# Changing an antibody against an SH3 domain-containing protein

The target was an SH3 domain-containing protein from Ascaridoidea, possibly a single domain of it.

Target sequence: MTQVRAVYEFEAQPNSGELSISVDEVLTVLREGIEGGWLEGRNSRGQLGLFPESYVVKIDPTAAAPVCVFSFFLFDQKLLLK

Starting antibody Fv, with heavy and light chains each numbered sequentially: VH: EVQLVESGGGLVQPGGSLRLSCAASEIISDKATLRWVRQAPGKGLEWVSDIIGNRAKYYADSVKGRFSISRDNSKNTMYLQMSDLRAEDTAVYYCARLEYIDDYLKEVWGQGTTVTVSS VL: DIQMTQSPASLSASVGDRVTISCQASQDVDEEVNWYQHKPGRAPKLLIFDASNLQTGVPSRFSGSGSGTHFTLTISSLQPEDIATYYCLQYRRSPVTFGGGTKVEIK

Predicted starting complex, target first:
Amino acid sequence: MTQVRAVYEFEAQPNSGELSISVDEVLTVLREGIEGGWLEGRNSRGQLGLFPESYVVKIDPTAAAPVCVFSFFLFDQKLLLK
Amino acid sequence: EVQLVESGGGLVQPGGSLRLSCAASEIISDKATLRWVRQAPGKGLEWVSDIIGNRAKYYADSVKGRFSISRDNSKNTMYLQMSDLRAEDTAVYYCARLEYIDDYLKEVWGQGTTVTVSS
Amino acid sequence: DIQMTQSPASLSASVGDRVTISCQASQDVDEEVNWYQHKPGRAPKLLIFDASNLQTGVPSRFSGSGSGTHFTLTISSLQPEDIATYYCLQYRRSPVTFGGGTKVEIK
């Protein structure tokens, strides 16, 4: 699944189908090609909705994950450092 | 379990209009995708339109500018307003509701309503 | 638009046979392919979602696999009630597109 990282905060309107996103949040893209510059995606809590495609950047799946010597080792299994 | 019932199909002349309804038995989340799919006689399934919440509306190229999808949450009903109808719009029209809850897809279909556009 | 090409267009097999239907996407669709069973006079029925997940209430003889551009639906042991037309669908990019369908019959 294609993933994106939020670079701006977006607050959903009530009853809109939109999904609020926070800066640095990682989301899974579900549908692209939506008129008006939207993406349909899912956050890490399983919530779905629309957010502006211009507010996120794609995460390159071929890029090596950065090694972070100051991160807590066990806070995210997907980001575990050796 | 939610049930969906389509209505509003019928016989219409080319250039005419119809409004299809898809009524749900329960409240539909604004996170659910509501979908129209059609099947013309002797043809396969064709996606027509999706709506999510009150903002995101999507259309197949073949119907853009002629069809308009909407929903009325107070009635738990989705609509497809069809205008400038053509013979190729003759089909059985199905509505569906799709929603991911956690990791599971909840998907329900109506039984269809028939639209016939006389050539 | 992303085109979904199904093969074969039709097939005939005996009860108990293993049946495999394939679907090829014209562009990468990740795992965002669903499989549907459609019988005349009935609504379409979701069998497999997101390439490989079996829908609740669907018999375990149905399975799906694939990612990217090539996807398969397999019926491990064909039953008489499996006579239908089967469709793949991609929803990775609007417009949502179905494959052309595969009609399955019993010999």

All structures and binding outcomes here are computed predictions, with no affinity measurements behind them.

## 1. Heavy D30->F and light R93->E

With heavy D30->F and light R93->E, the mutant was predicted to bind less strongly than the starting design, which served as the reference. Heavy D30, in CDR-H1, had rested against target N15 and hydrogen-bonded to the backbone of target S16 and G17. Light R93, in CDR-L3, had formed a salt bridge with target E32. Phenylalanine cannot make those hydrogen bonds, and glutamate would repel target E32, but the mutant could not be placed reliably, so neither explanation was confirmed.

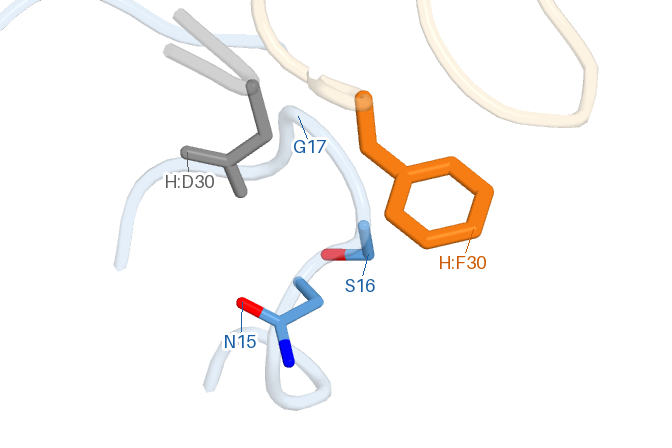
Heavy D30->F beside target N15, S16 and G17, with the old side chain gray, the new one orange and target residues blue. Dashes in these pictures mark polar contacts in a single prediction; the description keeps to bonds found in a majority of the models.

## 2. Heavy Y58->R

The affinity of the heavy Y58->R mutant was estimated to be lower than that of the reference. The CDR-H2 tyrosine had lain against target I34, and the mutant's position was uncertain. Arginine may have been unwelcome because it brought positive charge near target R31.

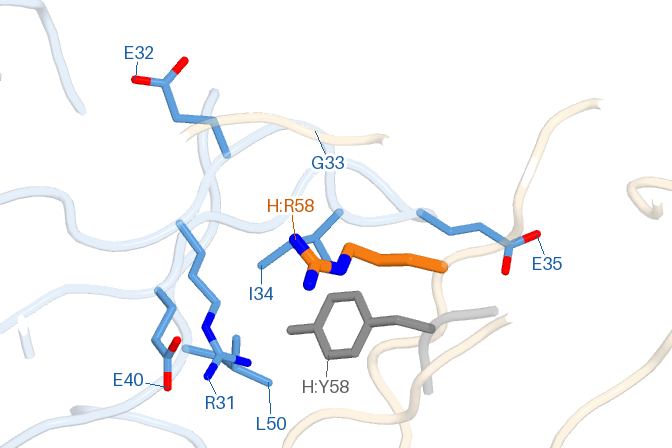
Heavy Y58->R with target R31, I34, E35 and their neighbors.

## 3. Heavy A56->R and heavy Y100->W

In the model, heavy A56->R with heavy Y100->W appeared to leave the antibody worse at binding. Heavy A56, in CDR-H2, had touched target L50, while heavy Y100, in CDR-H3, had leaned on target R42 and L48. Both changes added bulk, and arginine put a charge beside a leucine. No dependable structure emerged to show which mattered.

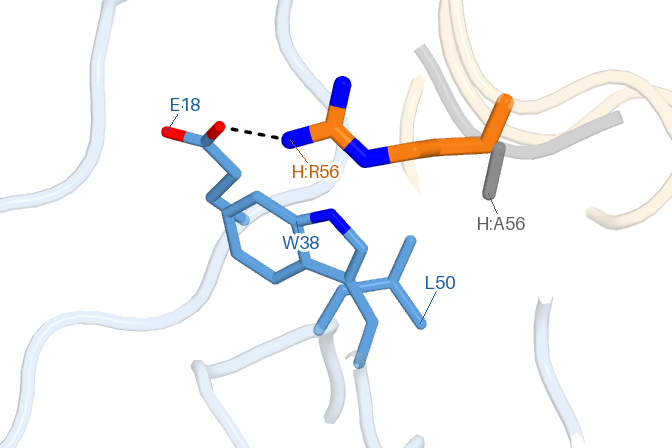
Heavy A56->R near target E18, W38 and L50.

## 4. Heavy K31->G and heavy D103->E

After heavy K31->G and heavy D103->E, the modelled interface was plausibly as stable as before. Heavy K31, in CDR-H1, had hydrogen-bonded to the backbone of target E18 and lain against target L48; glycine only grazed that leucine. In CDR-H3, heavy E103 failed to keep the aspartate's salt bridge with target R42. These contacts seemed dispensable, but the reference stayed unchanged.

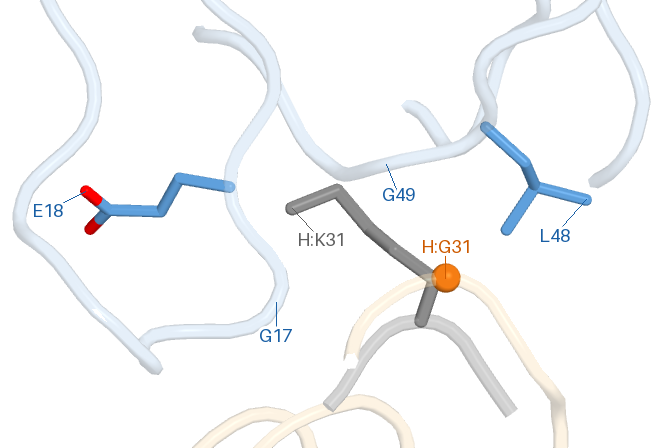
Heavy K31->G beside target E18 and L48.

## 5. Light E32->L and light S94->N

With light E32->L and light S94->N, predicted engagement of the target intensified. Light position 32, in CDR-L1, touched target M1 and L30 both before and after, and leucine probably suited those nonpolar side chains better than a charged glutamate. In CDR-L3, light N94 hydrogen-bonded to target R31, where serine had made a backbone bond to target E32. Heavy R55 lost its hold on target E18 and W38. The credit could not be divided between the changes, and both entered the new reference.

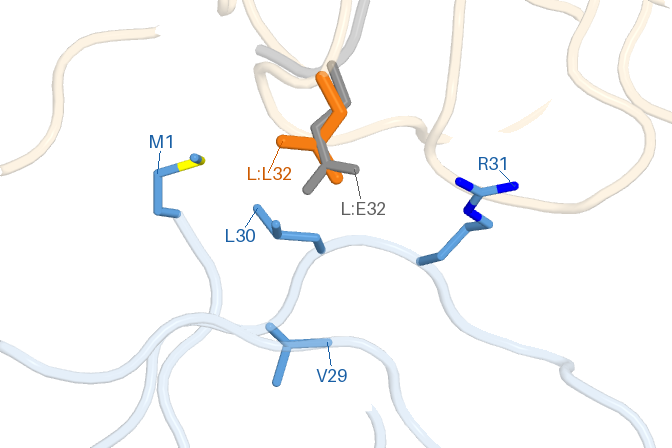
Light E32->L beside target M1 and L30.

## 6. Heavy Y58->D

The heavy Y58->D mutant was predicted to bind far more strongly than the reference. Tyrosine had lain against target R31 and I34. Aspartate instead hydrogen-bonded to the backbone of target E35, despite the nearby like charge, and heavy I52 took up the contacts with target R31 and I34.

A smaller residue may have let CDR-H2 settle more closely. Negative charge near target R31 would also fit the opposite result with arginine, although this structure showed no salt bridge from heavy D58. This mutant became the reference.

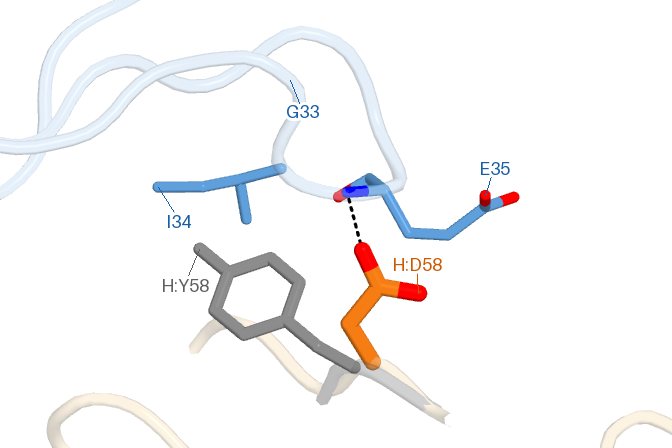
Heavy Y58->D with target G33, I34 and E35, the old binder laid onto the new pose.

## 7. Light R92->T and light N94->S

With light R92->T and light N94->S, affinity was estimated to be far lower than that of the reference. Light R92, in CDR-L3, had hydrogen-bonded to target T2 and lain along target E32, forming a salt bridge with it. Threonine, probably too short to do likewise, kept only the backbone bond to target E32. Light S94 retained the asparagine's bonds to target R31 and E32, touching target G33 instead of I34. Heavy D58 gained a salt bridge with target R31, which was evidently not enough.

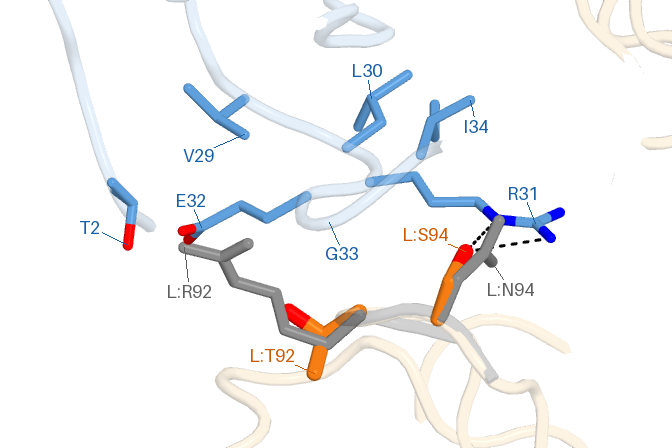
Light R92->T and light N94->S with target T2 and R31 through I34.

## 8. Light R92->K and light N94->S

Light R92->K with light N94->S appeared to leave the modelled antibody better at binding. Lysine kept the hydrogen bond to target T2 and both the backbone bond and side-chain contact with target E32, though not the salt bridge. Light S94 behaved as in the previous mutant, and heavy D58 again paired with target R31.

The two mutants differed only at light position 92, so lysine was clearly favored over threonine, plausibly for its reach and charge. Whether lysine itself surpassed arginine was unresolved, since light position 94 also changed. Both changes were carried into the reference.

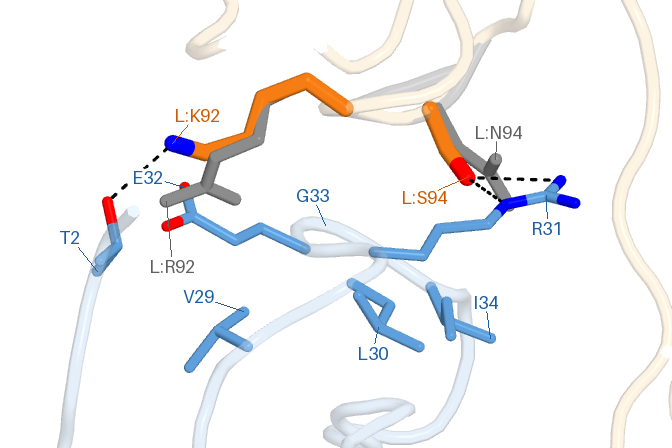
Light R92->K and light N94->S with target T2 and R31 through I34.

## 9. Heavy Y59->L and heavy Y100->H

Following heavy Y59->L and heavy Y100->H, the predicted interface was about as stable as before. Heavy position 59, in CDR-H2, only skimmed target E35 with either residue, and histidine took over the tyrosine's contact with target L48. The salt bridge from heavy D103 to target R42 disappeared at no evident cost. Neither change was kept.

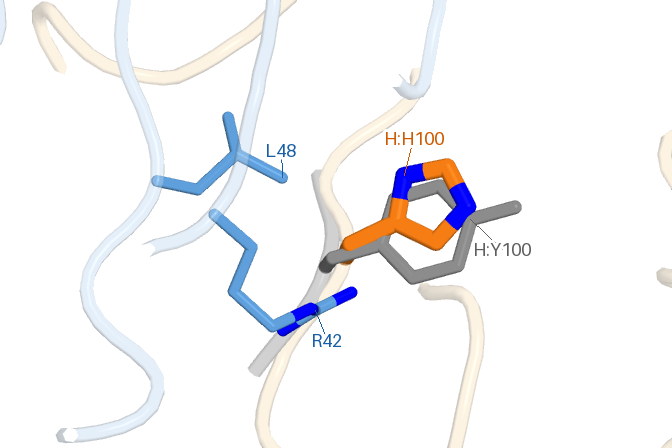
Heavy Y100->H beside target R42 and L48.

## 10. Light S94->K

Computed engagement of the target waned sharply with light S94->K. Serine had sat against target G33, hydrogen-bonding to target R31 and the backbone of target E32. The mutant could not be positioned with confidence. A long, positive side chain may have crowded this spot and repelled target R31.

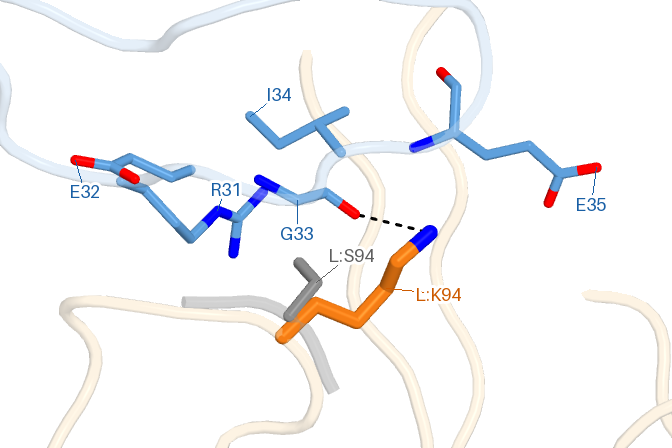
Light S94->K beside target R31 through E35.

## 11. Heavy G53->P and heavy Y59->K

The mutant carrying heavy G53->P and heavy Y59->K was predicted to bind far less strongly than the reference. Before and after, heavy position 53 hardly met target S16 and G17, and heavy position 59 hardly met target E35, so their direct contacts explained little. However, heavy N54 lost its hydrogen bond to the backbone of target N15, and heavy K31 its bond to that of target L48. Rigid proline may have distorted CDR-H2, though the lysine could not be excluded as a cause.

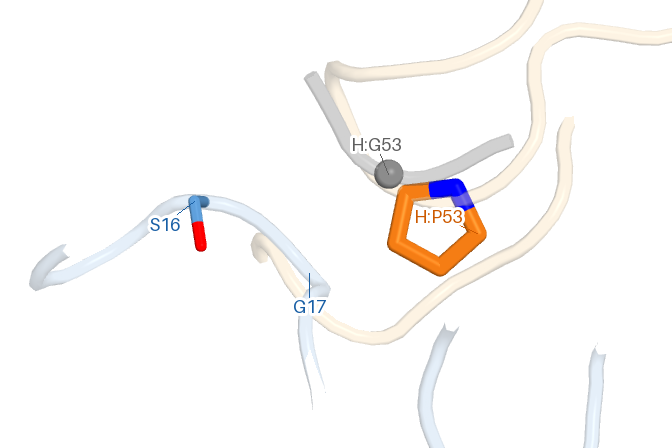
Heavy G53->P near target S16 and G17.

## 12. Heavy I52->Y and heavy G53->V

The estimated affinity with heavy I52->Y and heavy G53->V was far below that of the reference. Isoleucine had nestled among target R31, I34 and L50. Tyrosine still touched the latter two and added hydrogen bonds to target R31 and E40, while valine made fuller contact with target S16 than glycine had. Meanwhile, heavy K31 lost its bonds to the backbone of target E18 and L48. The added bulk may have displaced the loops, a reminder that new contacts need not mean a better fit.

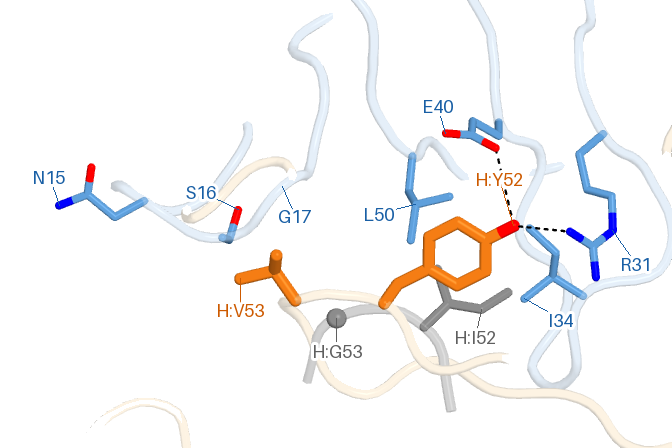
Heavy I52->Y and heavy G53->V with target S16, R31, I34, E40 and L50.

## 13. Light D30->S and light S94->N

In the model, light D30->S with light S94->N appeared to make the antibody worse at binding. Light D30, in CDR-L1, had rested on target M1 and hydrogen-bonded to both the backbone and side chain of target T2. Serine merely brushed target M1. Light N94 preserved the bonds to target R31 and E32, so the lost grip on the start of the target chain was the likelier cause.

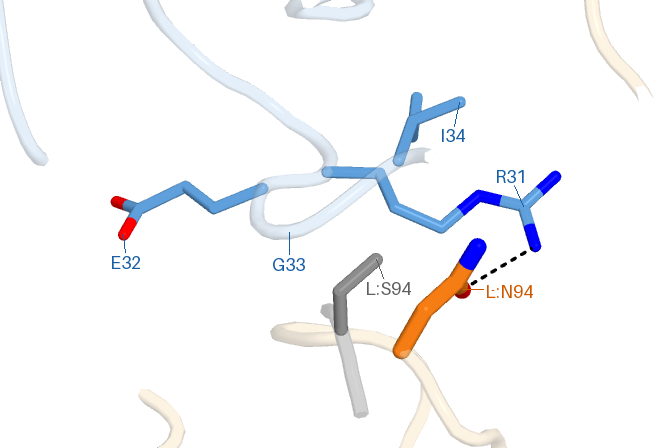
Light S94->N beside target R31 through I34.

## 14. Heavy D103->N

The computed interface after heavy D103->N was plausibly as stable as that of the reference. Removing the charge reduced the salt bridge with target R42 to a glancing contact. This single change suggested that the bridge contributed little, perhaps because water competed for both charges. It was not carried forward.

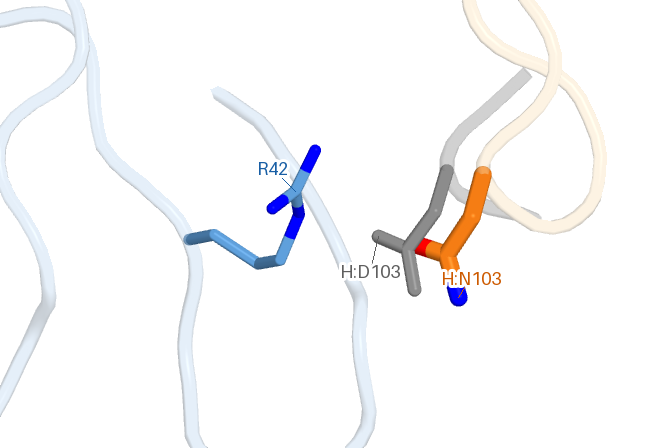
Heavy D103->N beside target R42.

## 15. Heavy D103->E and light S94->N

Predicted engagement persisted essentially unchanged with heavy D103->E and light S94->N. Glutamate scarcely reached target R42. Light N94 kept the serine's bonds and added contact with target R31 and I34, while heavy D58 traded its salt bridge with target R31 for a bond to the backbone of target E35. Asparagine thus seemed tolerable, pointing further to light D30->S as the problem in mutant 13. The reference stood.

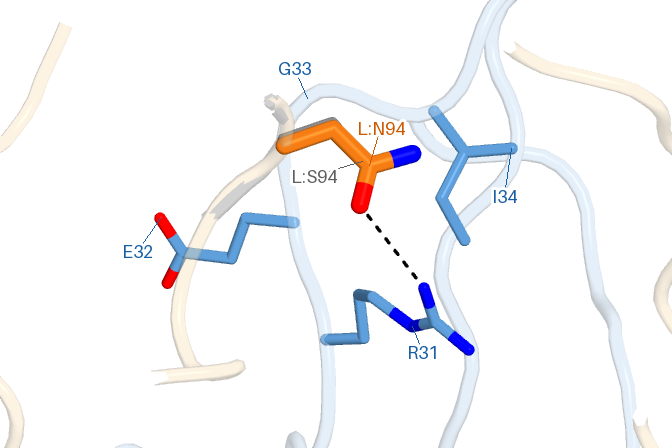
Light S94->N with target R31, E32, G33 and I34.

## 16. Heavy D50->Q and heavy D103->N

With heavy D50->Q and heavy D103->N, the mutant was expected to bind less strongly than the reference. Heavy D50, in CDR-H2, had formed a salt bridge with target R31, which glutamine only grazed. Heavy D58 lost its bridge to the same arginine, and light D30 and K92 lost hydrogen bonds to target T2. Heavy N103 again gave up the bridge to target R42, but that change had been neutral alone. The decline therefore probably came from heavy D50->Q, despite a new bond from heavy T33 to target R31.

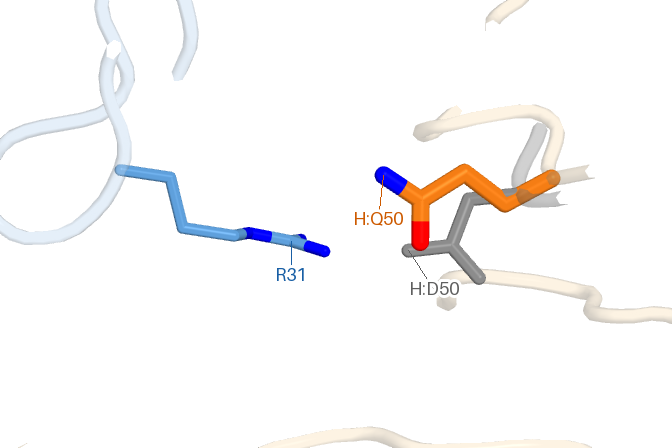
Heavy D50->Q beside target R31.

## 17. Heavy Y100->W

The heavy Y100->W mutant's affinity was estimated to be close to that of the reference, and the change was not kept. Tryptophan lay against target L48 as tyrosine had. Target R42 lost its salt bridge with heavy D103 but gained a bond to the backbone of heavy D102. This tolerance cast suspicion on heavy A56->R in mutant 3, although the background had since changed.

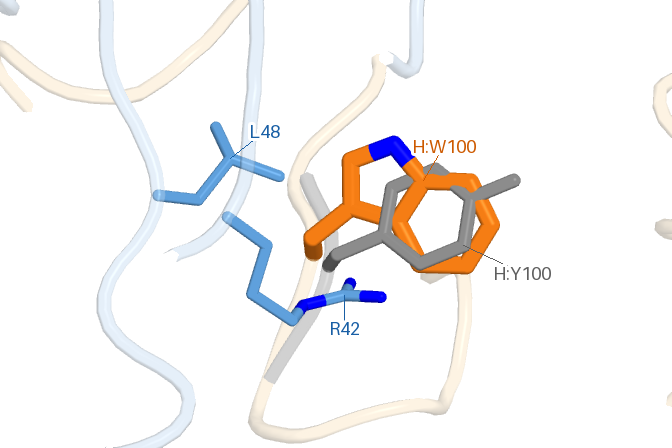
Heavy Y100->W beside target R42 and L48.

## 18. Heavy D30->F

Heavy D30->F appeared to leave the modelled antibody no better or worse at binding, and the reference stood. Both residues rested against target N15, though heavy K31 lost its bond to the backbone of target E18. This hinted that light R93->E had hurt mutant 1. However, heavy D30 had made hydrogen bonds in the starting design that it lacked here, so it may have mattered more then.

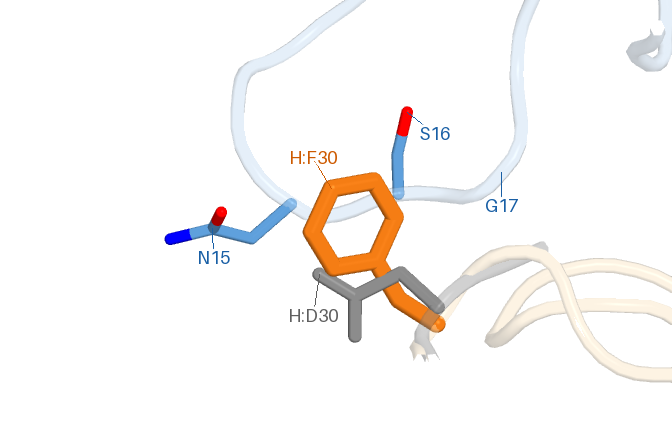
Heavy D30->F near target N15, S16 and G17.

## What the predictions favored

The best design was mutant 8, predicted to bind far more strongly than the start. It carried heavy Y58->D, light E32->L and light R92->K, with light position 94 back at serine.

Final sequence: VH: EVQLVESGGGLVQPGGSLRLSCAASEIISDKATLRWVRQAPGKGLEWVSDIIGNRAKDYADSVKGRFSISRDNSKNTMYLQMSDLRAEDTAVYYCARLEYIDDYLKEVWGQGTTVTVSS VL: DIQMTQSPASLSASVGDRVTISCQASQDVDELVNWYQHKPGRAPKLLIFDASNLQTGVPSRFSGSGSGTHFTLTISSLQPEDIATYYCLQYKRSPVTFGGGTKVEIK

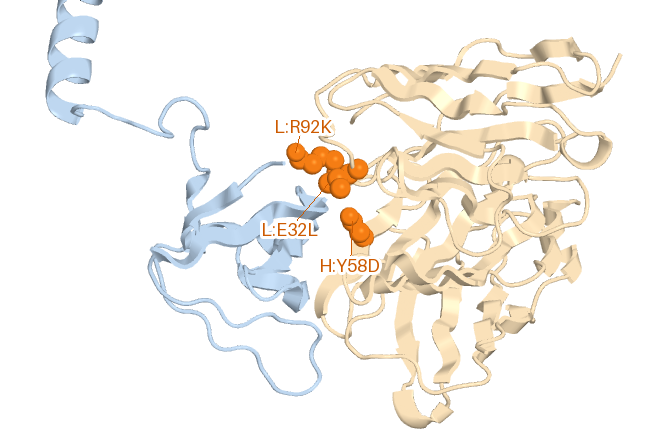
The whole final complex, with the target pale blue, the binder pale orange and side chains that differ from the start as orange spheres.

The predictions favored an interface centered on target R31 through E35. Target R31 was best met by acidic residues at heavy positions 50 and 58 and a small polar one, serine or asparagine, at light 94. Around target E32, they favored long, positive side chains: lysine at light 92 and arginine at light 93. The preferred designs had leucine at light 32 against target M1 and L30, aspartate at light 30 bonding to target T2, and isoleucine at heavy 52 against target I34 and L50. Heavy positions 30, 100 and 103 were tolerant but offered no predicted gain.

The models argued against positive charge at heavy 58 or light 94, a short side chain at light 92, and removing the acid at heavy 50 or light 30. Less certainly, because the changes came in pairs, they discouraged an acid at light 93 and added bulk or rigidity at heavy 52, 53 and 56.